# A minibinder against ribosomal RNA small subunit methyltransferase E

The binder covers a largely helical surface of this Nitrospinota methyltransferase, where exposed nonpolar side chains lie among arginines and a lysine.

Target sequence: MHRFFTSPENITDGKVILRGSDVVHIRTVLRLKRGDRIQVLDGRGNCYTVILTCVGRDQIESSINSKEDANNCESPLRICLGQGMVKGTGFDGIVRKSVELGVDRIVPVSANRCIPKLSQEDATKKMDRWQRIATAASKQCGRSRVPGIGPKSATVKEFCFFNRESDLKLIFWEEERSTRIKDLSYKNQLKSAAILIGPEGGFSSKEVENSKKYGFQSVSLGPRLLRTDTAPLAAISILQDRWGDL

Starting binder, 71 residues: RELDDFDFDKIFEAVIAQYEKDSGRRLSNKERKEAYPYLEGEWIELVVKYDLSQDQAEDALLEILEIYMAQ

The two are predicted to dock like this:
Amino acid sequence: MHRFFTSPENITDGKVILRGSDVVHIRTVLRLKRGDRIQVLDGRGNCYTVILTCVGRDQIESSINSKEDANNCESPLRICLGQGMVKGTGFDGIVRKSVELGVDRIVPVSANRCIPKLSQEDATKKMDRWQRIATAASKQCGRSRVPGIGPKSATVKEFCFFNRESDLKLIFWEEERSTRIKDLSYKNQLKSAAILIGPEGGFSSKEVENSKKYGFQSVSLGPRLLRTDTAPLAAISILQDRWGDL
Amino acid sequence: RELDDFDFDKIFEAVIAQYEKDSGRRLSNKERKEAYPYLEGEWIELVVKYDLSQDQAEDALLEILEIYMAQ
């Protein structure tokens, strides 16, 4: 059965209305008709089975046949990834693949060494693009919740402050030579983790020291220098293996 | 199919050109800048989720653009 996401405001009085590109997906690509069934996810953990009542030019009308908890593909560990901005389109790939690995939130981080300041308009467009990528990746991998991007970019200090209450707080630093994730002494029942991955130039010593003031620990991802698009995937995979659902 | 198997810049320009031909409208530079990331997101979903050919994806994108521009 085909799955679609919609905003909760489109679900009212036992009905679901689909507009925009989903109309093309339903009518033109899938060639569904009145009486056909689809699943609609509200991004809040609910899955609706709906029956199409009208397949129009500009919108799809449907009635709710049943409601159930979405199939839970969500990790018990909530991972917030603070990712240093990367050149070109590399951030897009990090978003897609981190979603597949079960990340809960991705925050673009403005580290000292790599980021020219974007205009507010350019920053808004990039955030919207990355949110669309996260939505598409969630649909593709079958997640019932779409990870949030942002809501805004953050400095290292801002990221650390906003995540100071996370159970596990890590900053991955290339100059860290002794501490790996496996060396950390934590209980087996962690619910949240905030992790910082640097841009190509890495984090400055001052950024690392500032993170420690908020309870972040510097850690290594092994003896080889990982590219910025490799490091977050390795980190998330290790966390998911130890405290999550891998 | 992988996303790198396609040249989205060429797909985007082809879809815009066909829309302008069919509708008689021309997109402004602002409209093109806004449409590009939107159609790219839709193209990603069409290719990854439905395994469409380039021609099928272009046809679907054209219809998506028509709905987008009618708002």
């Amino acid at each position: 059965m085909h799955r679609f996401f919609t905003s909760p405001e489109n679900i009212t009085d036992g009905k679901v209305i689909l507009r925009g590109s989903d109309v093309v997906h339903i009518r033109t690509v899938l060639r569904l008709k009145r009486g056909d069934r689809i699943q609609v996810l509200d991004g809040r953990g609910n899955c609706y089975t709906v029956i199409l009542t009208c397949v129009g030019r500009d919108q799809i009308e449907s009635s709710i046949n049943s409601k159930e908890d979405a199939n839970n593909c969500e990790s018990p560990l909530r991972i917030c990834l603070g990712q240093g901005m990367v050149k070109g389109t590399g951030f897009d790939g990090i978003v897609r693949k981190s979603v597949e690995l079960g990340v809960d939130r991705i925050v673009p981080v403005s580290a000292n060494r790599c980021i020219p300041k974007l205009s507010q308009e350019d920053a808004t467009k990039k955030m919207d693009r990355w949110q669309r990528i996260a939505t598409a990746a969630s649909k593709q991998c079958g997640r019932s919740r779409v990870p949030g991007i942002g809501p805004k970019s953050a400095t290292v200090k801002e990221f650390c402050f906003f995540n100071r209450e996370s159970d596990l707080k890590l900053i991955f630093w290339e100059e860290e030579r002794s501490t790996r994730i496996k060396d950390l002494s934590y209980k087996n029942q962690l619910k949240s983790a905030a992790i910082l991955i640097g841009p190509e130039g890495g984090f400055s010593s001052k950024e690392v020291e500032n993170s420690k003031k908020y309870g972040f620990q510097s850690v290594s991802l092994g003896p080889r220098l990982l590219r910025t698009d490799t490091a977050p995937l390795a980190a998330i995979s290790i966390l998911q293996d130890r405290w999550g659902d891998l | 199919r992988e996303l790198d198997d396609f040249d989205f810049d060429k797909i985007f320009e082809a879809v815009i050109a066909q829309y302008e031909k069919d509708s008689g409208r021309r997109l402004s530079n602002k409209e093109r800048k806004e449409a590009y990331p939107y159609l790219e997101g839709e193209w990603i979903e069409l290719v990854v989720k439905y395994d469409l050919s380039q021609d099928q994806a272009e046809d679907a994108l054209l219809e998506i653009l028509e709905i987008y521009m009618a708002q």

Binder helix 3 lies along target G20 to T28. Helix 2 reaches from target S21 and H25 across to R129 and K139, and the loop after it covers target V29 and L30.

All structures and binding effects here, however reasonable they look, are computed and not measured. Each variant is compared with the parent sequence, the best design up to that point. Replacements are always in the binder.

## E40Y/A57L

E40Y/A57L is predicted to improve binding greatly. Binder E40 forms a salt bridge with target R129, whereas Y40 rests against R129 and R132, plausibly because a ring suits their long side chains. Position 57 has no lasting target contact either way, and binder K49 loses a hydrogen bond to the target R3 backbone. Neither replacement is isolated, and both enter the parent sequence.

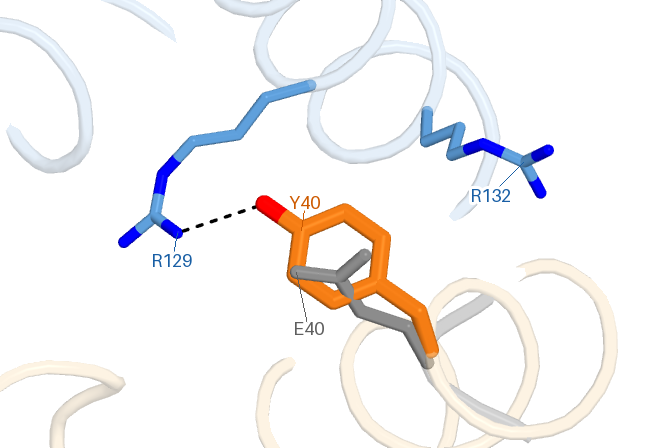
E40Y with target R129 and R132, the old binder superposed on the new pose; in close-ups, old side chains are gray, new ones orange and target residues blue. Here and below, any dashes link polar atoms that lie close in one sampled model; the text goes by what most predictions agree on, which may be fewer bonds.

## E2N/Y38N/E63L

E2N/Y38N/E63L leaves predicted binding about level. N2 gives up a salt bridge to target R96, and N38 a faint contact with S21. L63 still lies against target V24 and T28 but cannot pair with R27 or hydrogen-bond to T28. These polar contacts may contribute little overall. The parent sequence stays.

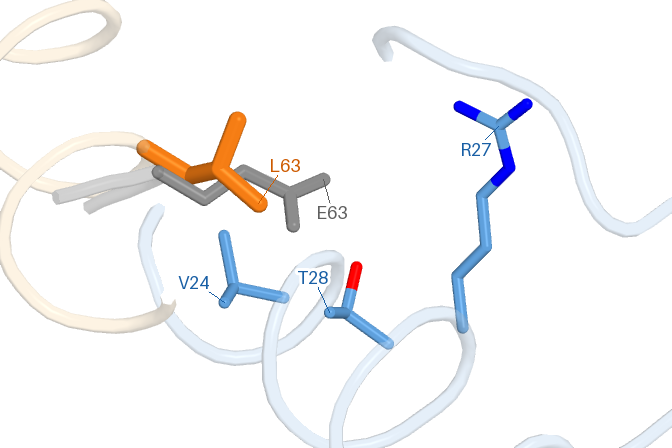
E63L with target V24, R27 and T28.

## D4L/E42D

The calculation strongly disfavors D4L/E42D. L4 keeps contact with target T89 and removes a negative charge near D92. The shorter D42 lies less closely against target S21 but hydrogen-bonds to both S21 and H25. These contacts do not explain so large a loss.

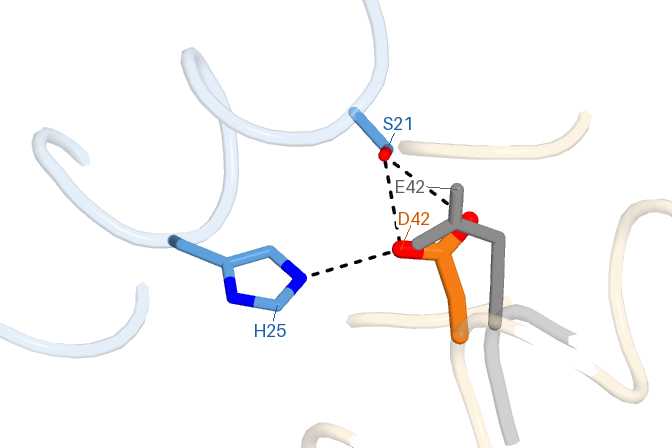
E42D with target S21 and H25.

## I44R/E45D

I44R/E45D comes out far behind in the prediction, with no reliable placement of the binder. In the parent sequence, I44 sits against target R132 and I133, while E45 touches H25 and A136 and pairs with K139. An arginine beside R132 could be repelled, and aspartate shortens the reach toward K139, but the two effects are not separated.

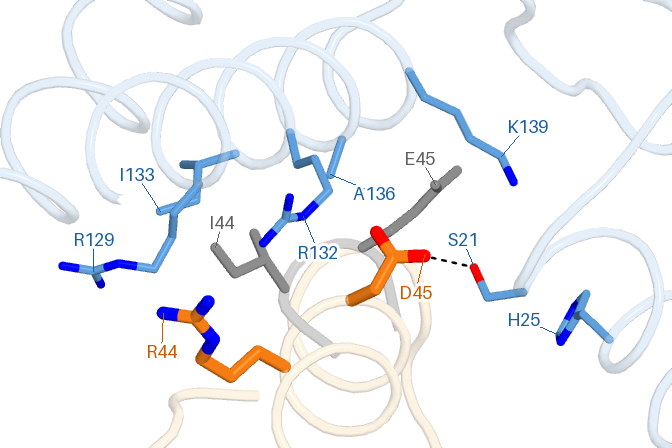
I44R/E45D with target S21, H25, R129, R132, I133, A136 and K139.

## L3Q/Y40E

L3Q/Y40E is predicted to bind much worse, and its bound position is uncertain. The parent's L3, in the N-terminal loop, lies against target R129 and I133, and its Y40 against R129 and R132. Making both more polar may strip too much nonpolar cover from this helix.

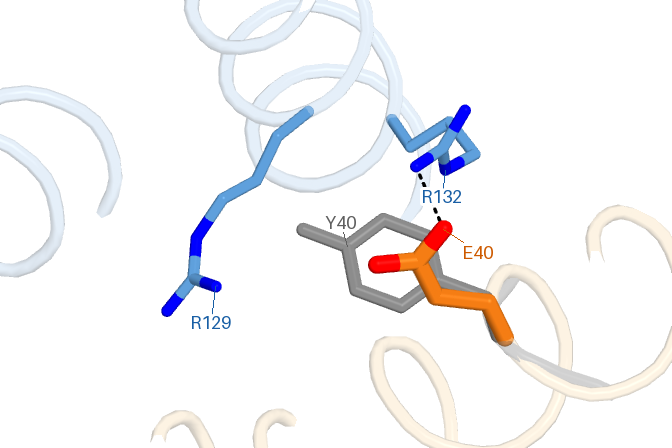
Y40E with target R129 and R132.

## Y36K/L62V/E63Q

Y36K/L62V/E63Q is favored by the calculation. Positions 36 and 62 stay clear of the target. Q63 retains glutamate's contacts with target V24 and T28 and trades the R27 salt bridge for a hydrogen bond, while binder K49 gains contact with A136. A neutral amide seems adequate here, although the gain belongs to the set. All three are carried forward.

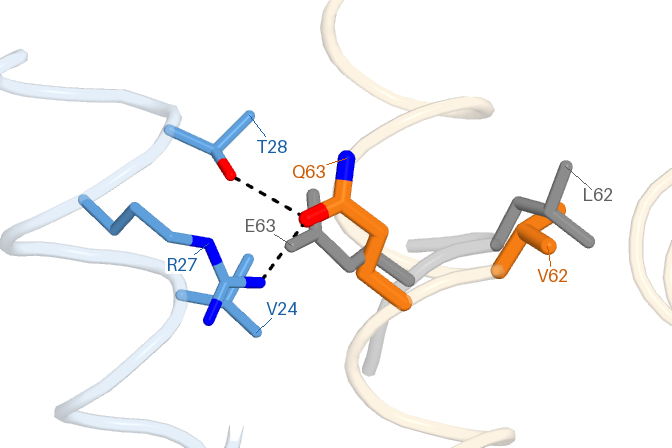
E63Q and L62V with target V24, R27 and T28.

## W43F

W43F is predicted to impair binding. In helix 2, W43 only grazes target R129, and F43 loses even that. Binder I44 also parts from R129, and K49 from A136, suggesting that the larger ring helps position its neighbors.

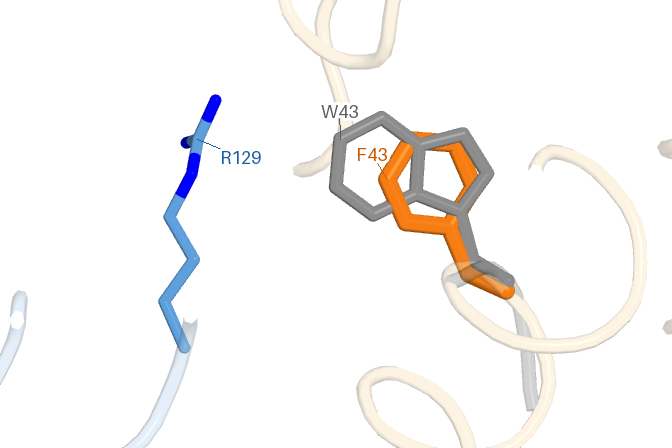
W43F with target R129.

## D4K

D4K comes out behind in the prediction. Binder D4 hydrogen-bonds to target T89 and forms a salt bridge with R129, whereas K4 merely brushes T89. Binder L3 and I44 lose R129 too, though K49 gains Q140. The aspartate's polar contacts appear to outweigh its closeness to acidic target D92.

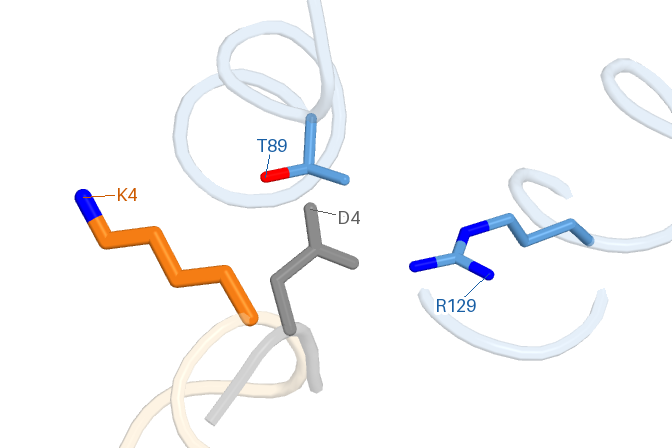
D4K with target T89 and R129.

## P37Y/I44Q

P37Y/I44Q is predicted to bind far worse. P37 hardly reaches target R132, while Y37 lies against K125 and R129 and adds backbone hydrogen bonding there. However, Q44 loses isoleucine's contacts with R129, R132 and I133, and binder E2 and L3 lose theirs with R96, R129 and I133. The new contacts at the edge apparently cannot offset these losses.

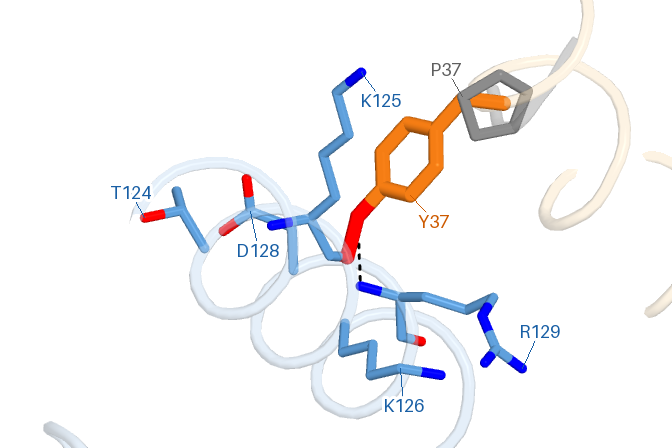
P37Y with target T124, K125, K126, D128 and R129, the old binder superposed on the new pose.

## K49M

The calculation favors K49M. Both side chains extend from helix 2 to target A136 and K139. Methionine offers similar reach without a positive charge beside K139, a likely reason for the gain. Binder E45 also moves away from target D22 and H25. M49 joins the parent sequence.

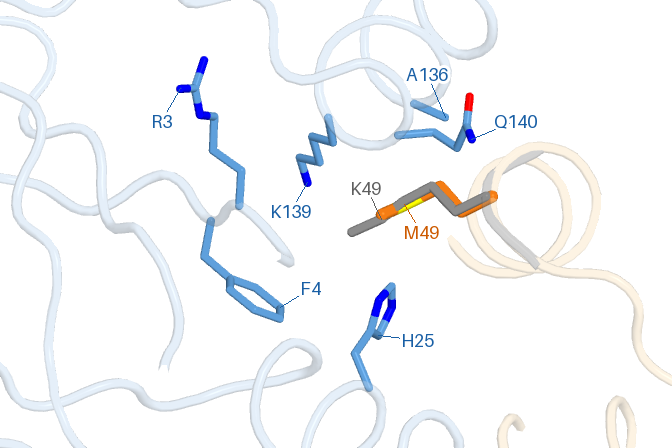
K49M with target R3, F4, H25, A136, K139 and Q140.

## G41A/L46F

G41A/L46F is predicted to impair binding. A41 makes fuller contact with target R132 than glycine does, and F46 adds V29 to leucine's contact with H25. Binder E42 and M49 also gain contacts. The added bulk may fit poorly, but the contacts alone give no explanation.

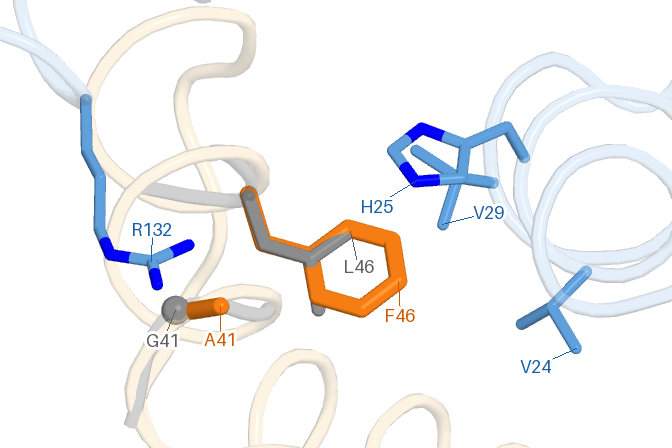
L46F and G41A with target V24, H25, V29 and R132.

## L52F

L52F falls far behind in the prediction. Both residues touch target V29 from the loop after helix 2, but with F52, binder Y50 loses target L30, even as E42 settles closer to S21. The rigid ring may crowd its neighbor on this nonpolar patch.

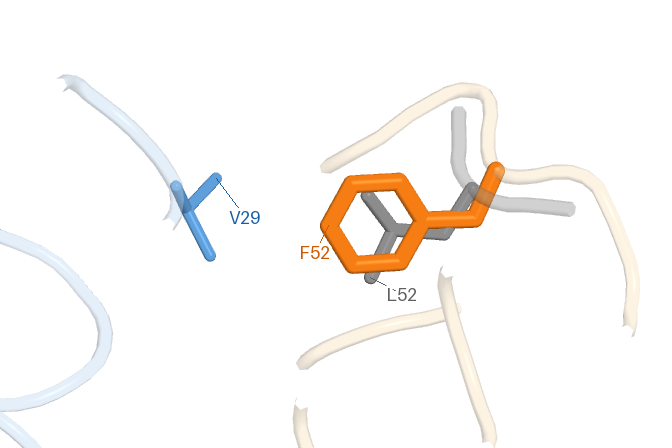
L52F with target V29.

## E2R/V48H

E2R/V48H is disfavored by the calculation. R2 loses the salt bridge to target R96. H48 keeps valine's contacts with R96, A136 and A137 but not I133, and binder L3 and D4 slip away from I133 and T89. A new salt bridge from binder E42 to R132 does not compensate. Charge reversal or a polar ring in a mostly nonpolar site could be responsible.

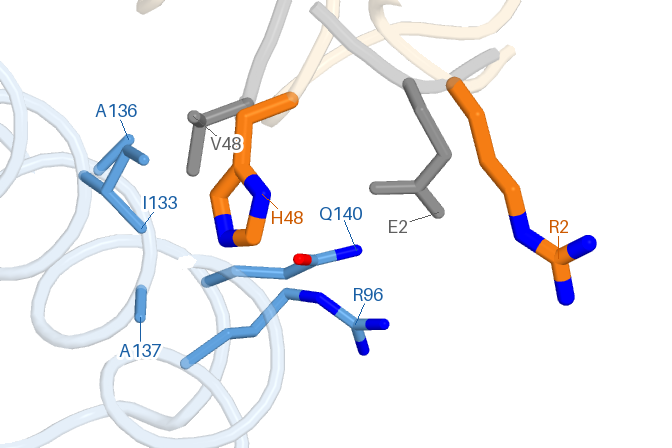
V48H and E2R with target R96, I133, A136, A137 and Q140.

## E42T/I67H

E42T/I67H is predicted to impair binding severely. The shorter T42 loses the hydrogen bond to target S21. Near the end of helix 3, H67 contacts target D58 in place of isoleucine's G20 and V23. Binder D4 and Y40 lose hydrogen bonds while E45 gains one to H25, so the disturbance seems widespread.

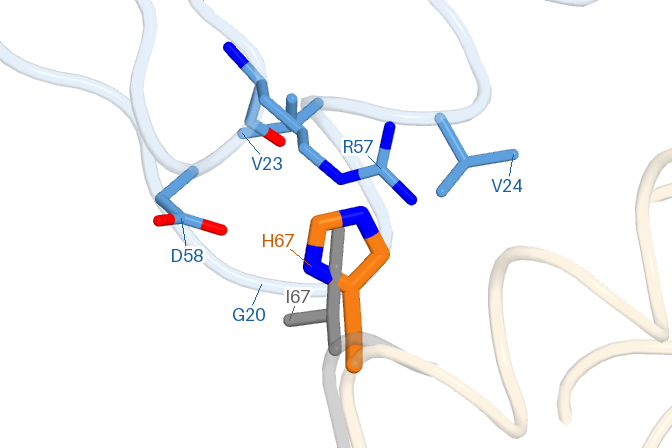
I67H with target G20, V23, V24, R57 and D58.

## I44V/A60K/E66L

I44V/A60K/E66L comes out well behind in the prediction, by a large margin. V44 keeps target R132 and I133 but no longer reaches R129. Where A60 skims target V24 and V29, K60 presses against both and hydrogen-bonds to T28. Position 66 remains off the interface. Binder Q63 loses its own bond to T28, and D4 and Y40 lose theirs to T89 and R129. Underfilling at 44 and crowding at 60 are both plausible.

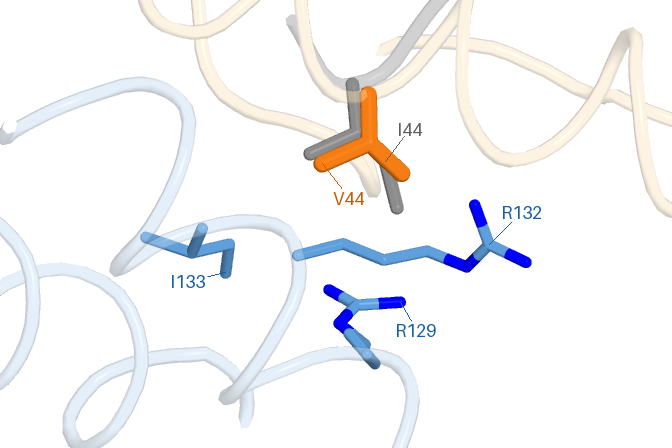
I44V with target R129, R132 and I133.

## Y40E/E45D/Q63E

Y40E/E45D/Q63E is predicted to bind about as well as the parent sequence, which is retained. E40 and E63 exchange hydrogen bonds for salt bridges with target R129 and R27. D45 leaves A136 and K139 to pair with R132, which also engages binder E42 and the G41 backbone. Y40E and E45D are thus tolerated here, hinting that L3Q and I44R drove the earlier losses, although the background differs.

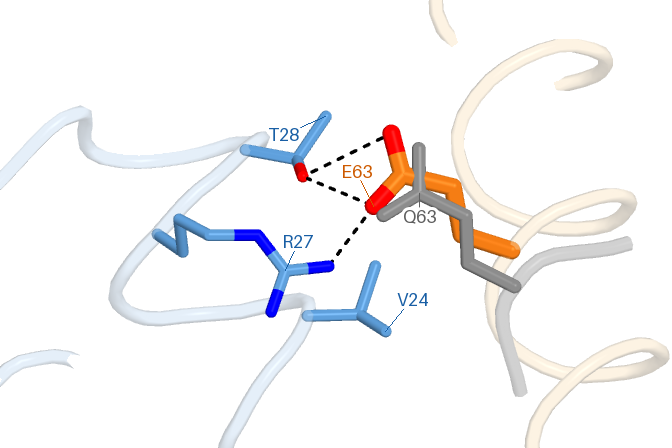
Q63E with target V24, R27 and T28.

## D59N/I64V

The calculation disfavors D59N/I64V. Position 59 makes only glancing contact with target T28 either way. V64, one carbon smaller than isoleucine, keeps target V24 but loses S21, while binder M49 gains Q140. A looser fit of helix 3 may be the cost.

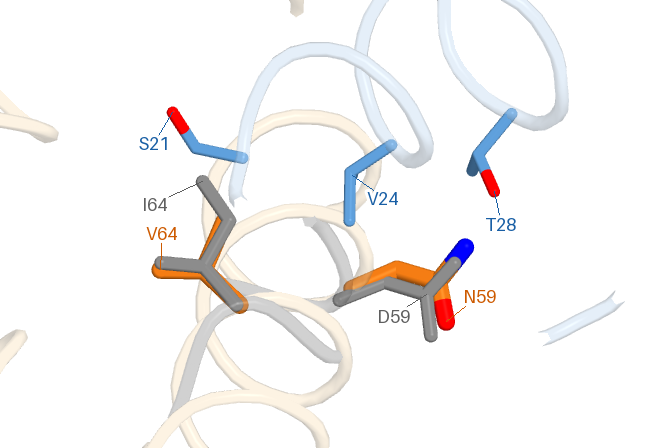
I64V and D59N with target S21, V24 and T28.

## L3V/L46A

L3V/L46A is predicted to bind much worse. V3 keeps target I133 and adds R129, but A46 is too short to reach H25. Binder E45 moves against H25, and Y40 trades its R129 hydrogen bond for contact with R132. Uncovering H25 at position 46 is a plausible cause, though it is not isolated.

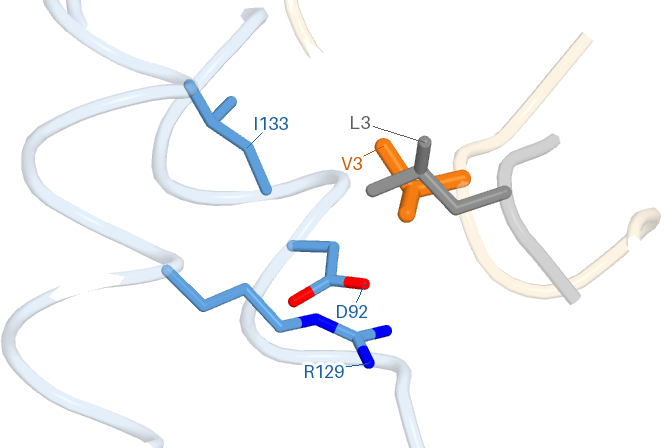
L3V with target D92, R129 and I133.

## The final design

The best design carries Y36K/E40Y/K49M/A57L/L62V/E63Q. It is predicted to bind far better than the starting binder, with a confidently modelled interface.

Final sequence: RELDDFDFDKIFEAVIAQYEKDSGRRLSNKERKEAKPYLYGEWIELVVMYDLSQDQLEDALVQILEIYMAQ

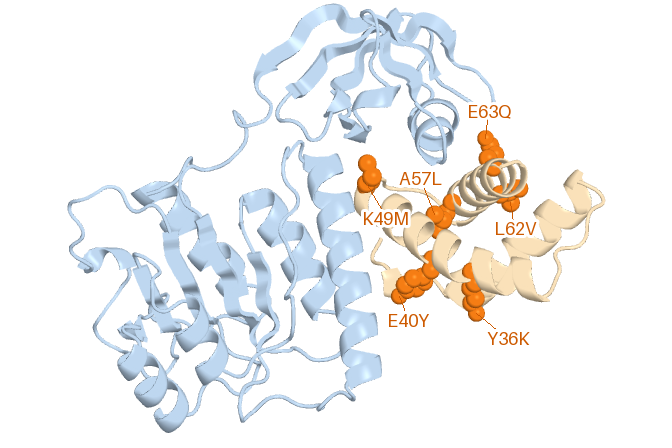
The whole final complex, with the target pale blue, the binder pale orange and side chains that differ from the start as orange spheres.

## What the target wants

The predictions favor aliphatic side chains over the target helix running from R129 to K139: binder L3 and I44 at I133, V48 at I133, A136 and A137, and uncharged M49 beside K139. W43 appears to support this arrangement.

On the other target helix, they favor binder L46 at H25, Y50 at H25, V29 and L30, L52 at V29, I64 at S21 and V24, and I67 at G20 and V23.

Among polar contacts, they favor keeping binder D4 at target T89 and E42 at S21. Binder E2, Y40, E45 and Q63 meet target R96, R129, K139 and R27, respectively, and seem more adaptable: tyrosine or glutamate can serve at 40, and glutamine, glutamate or leucine at 63, in the combinations tried.

The calculation disfavors lysine at 4 or 49 and phenylalanine at 43 or 52. It also disfavors every variant that alters I44 or L46, although those all include other replacements. Overall, the predictions favor preserving the size of the nonpolar side chains over simply adding contacts.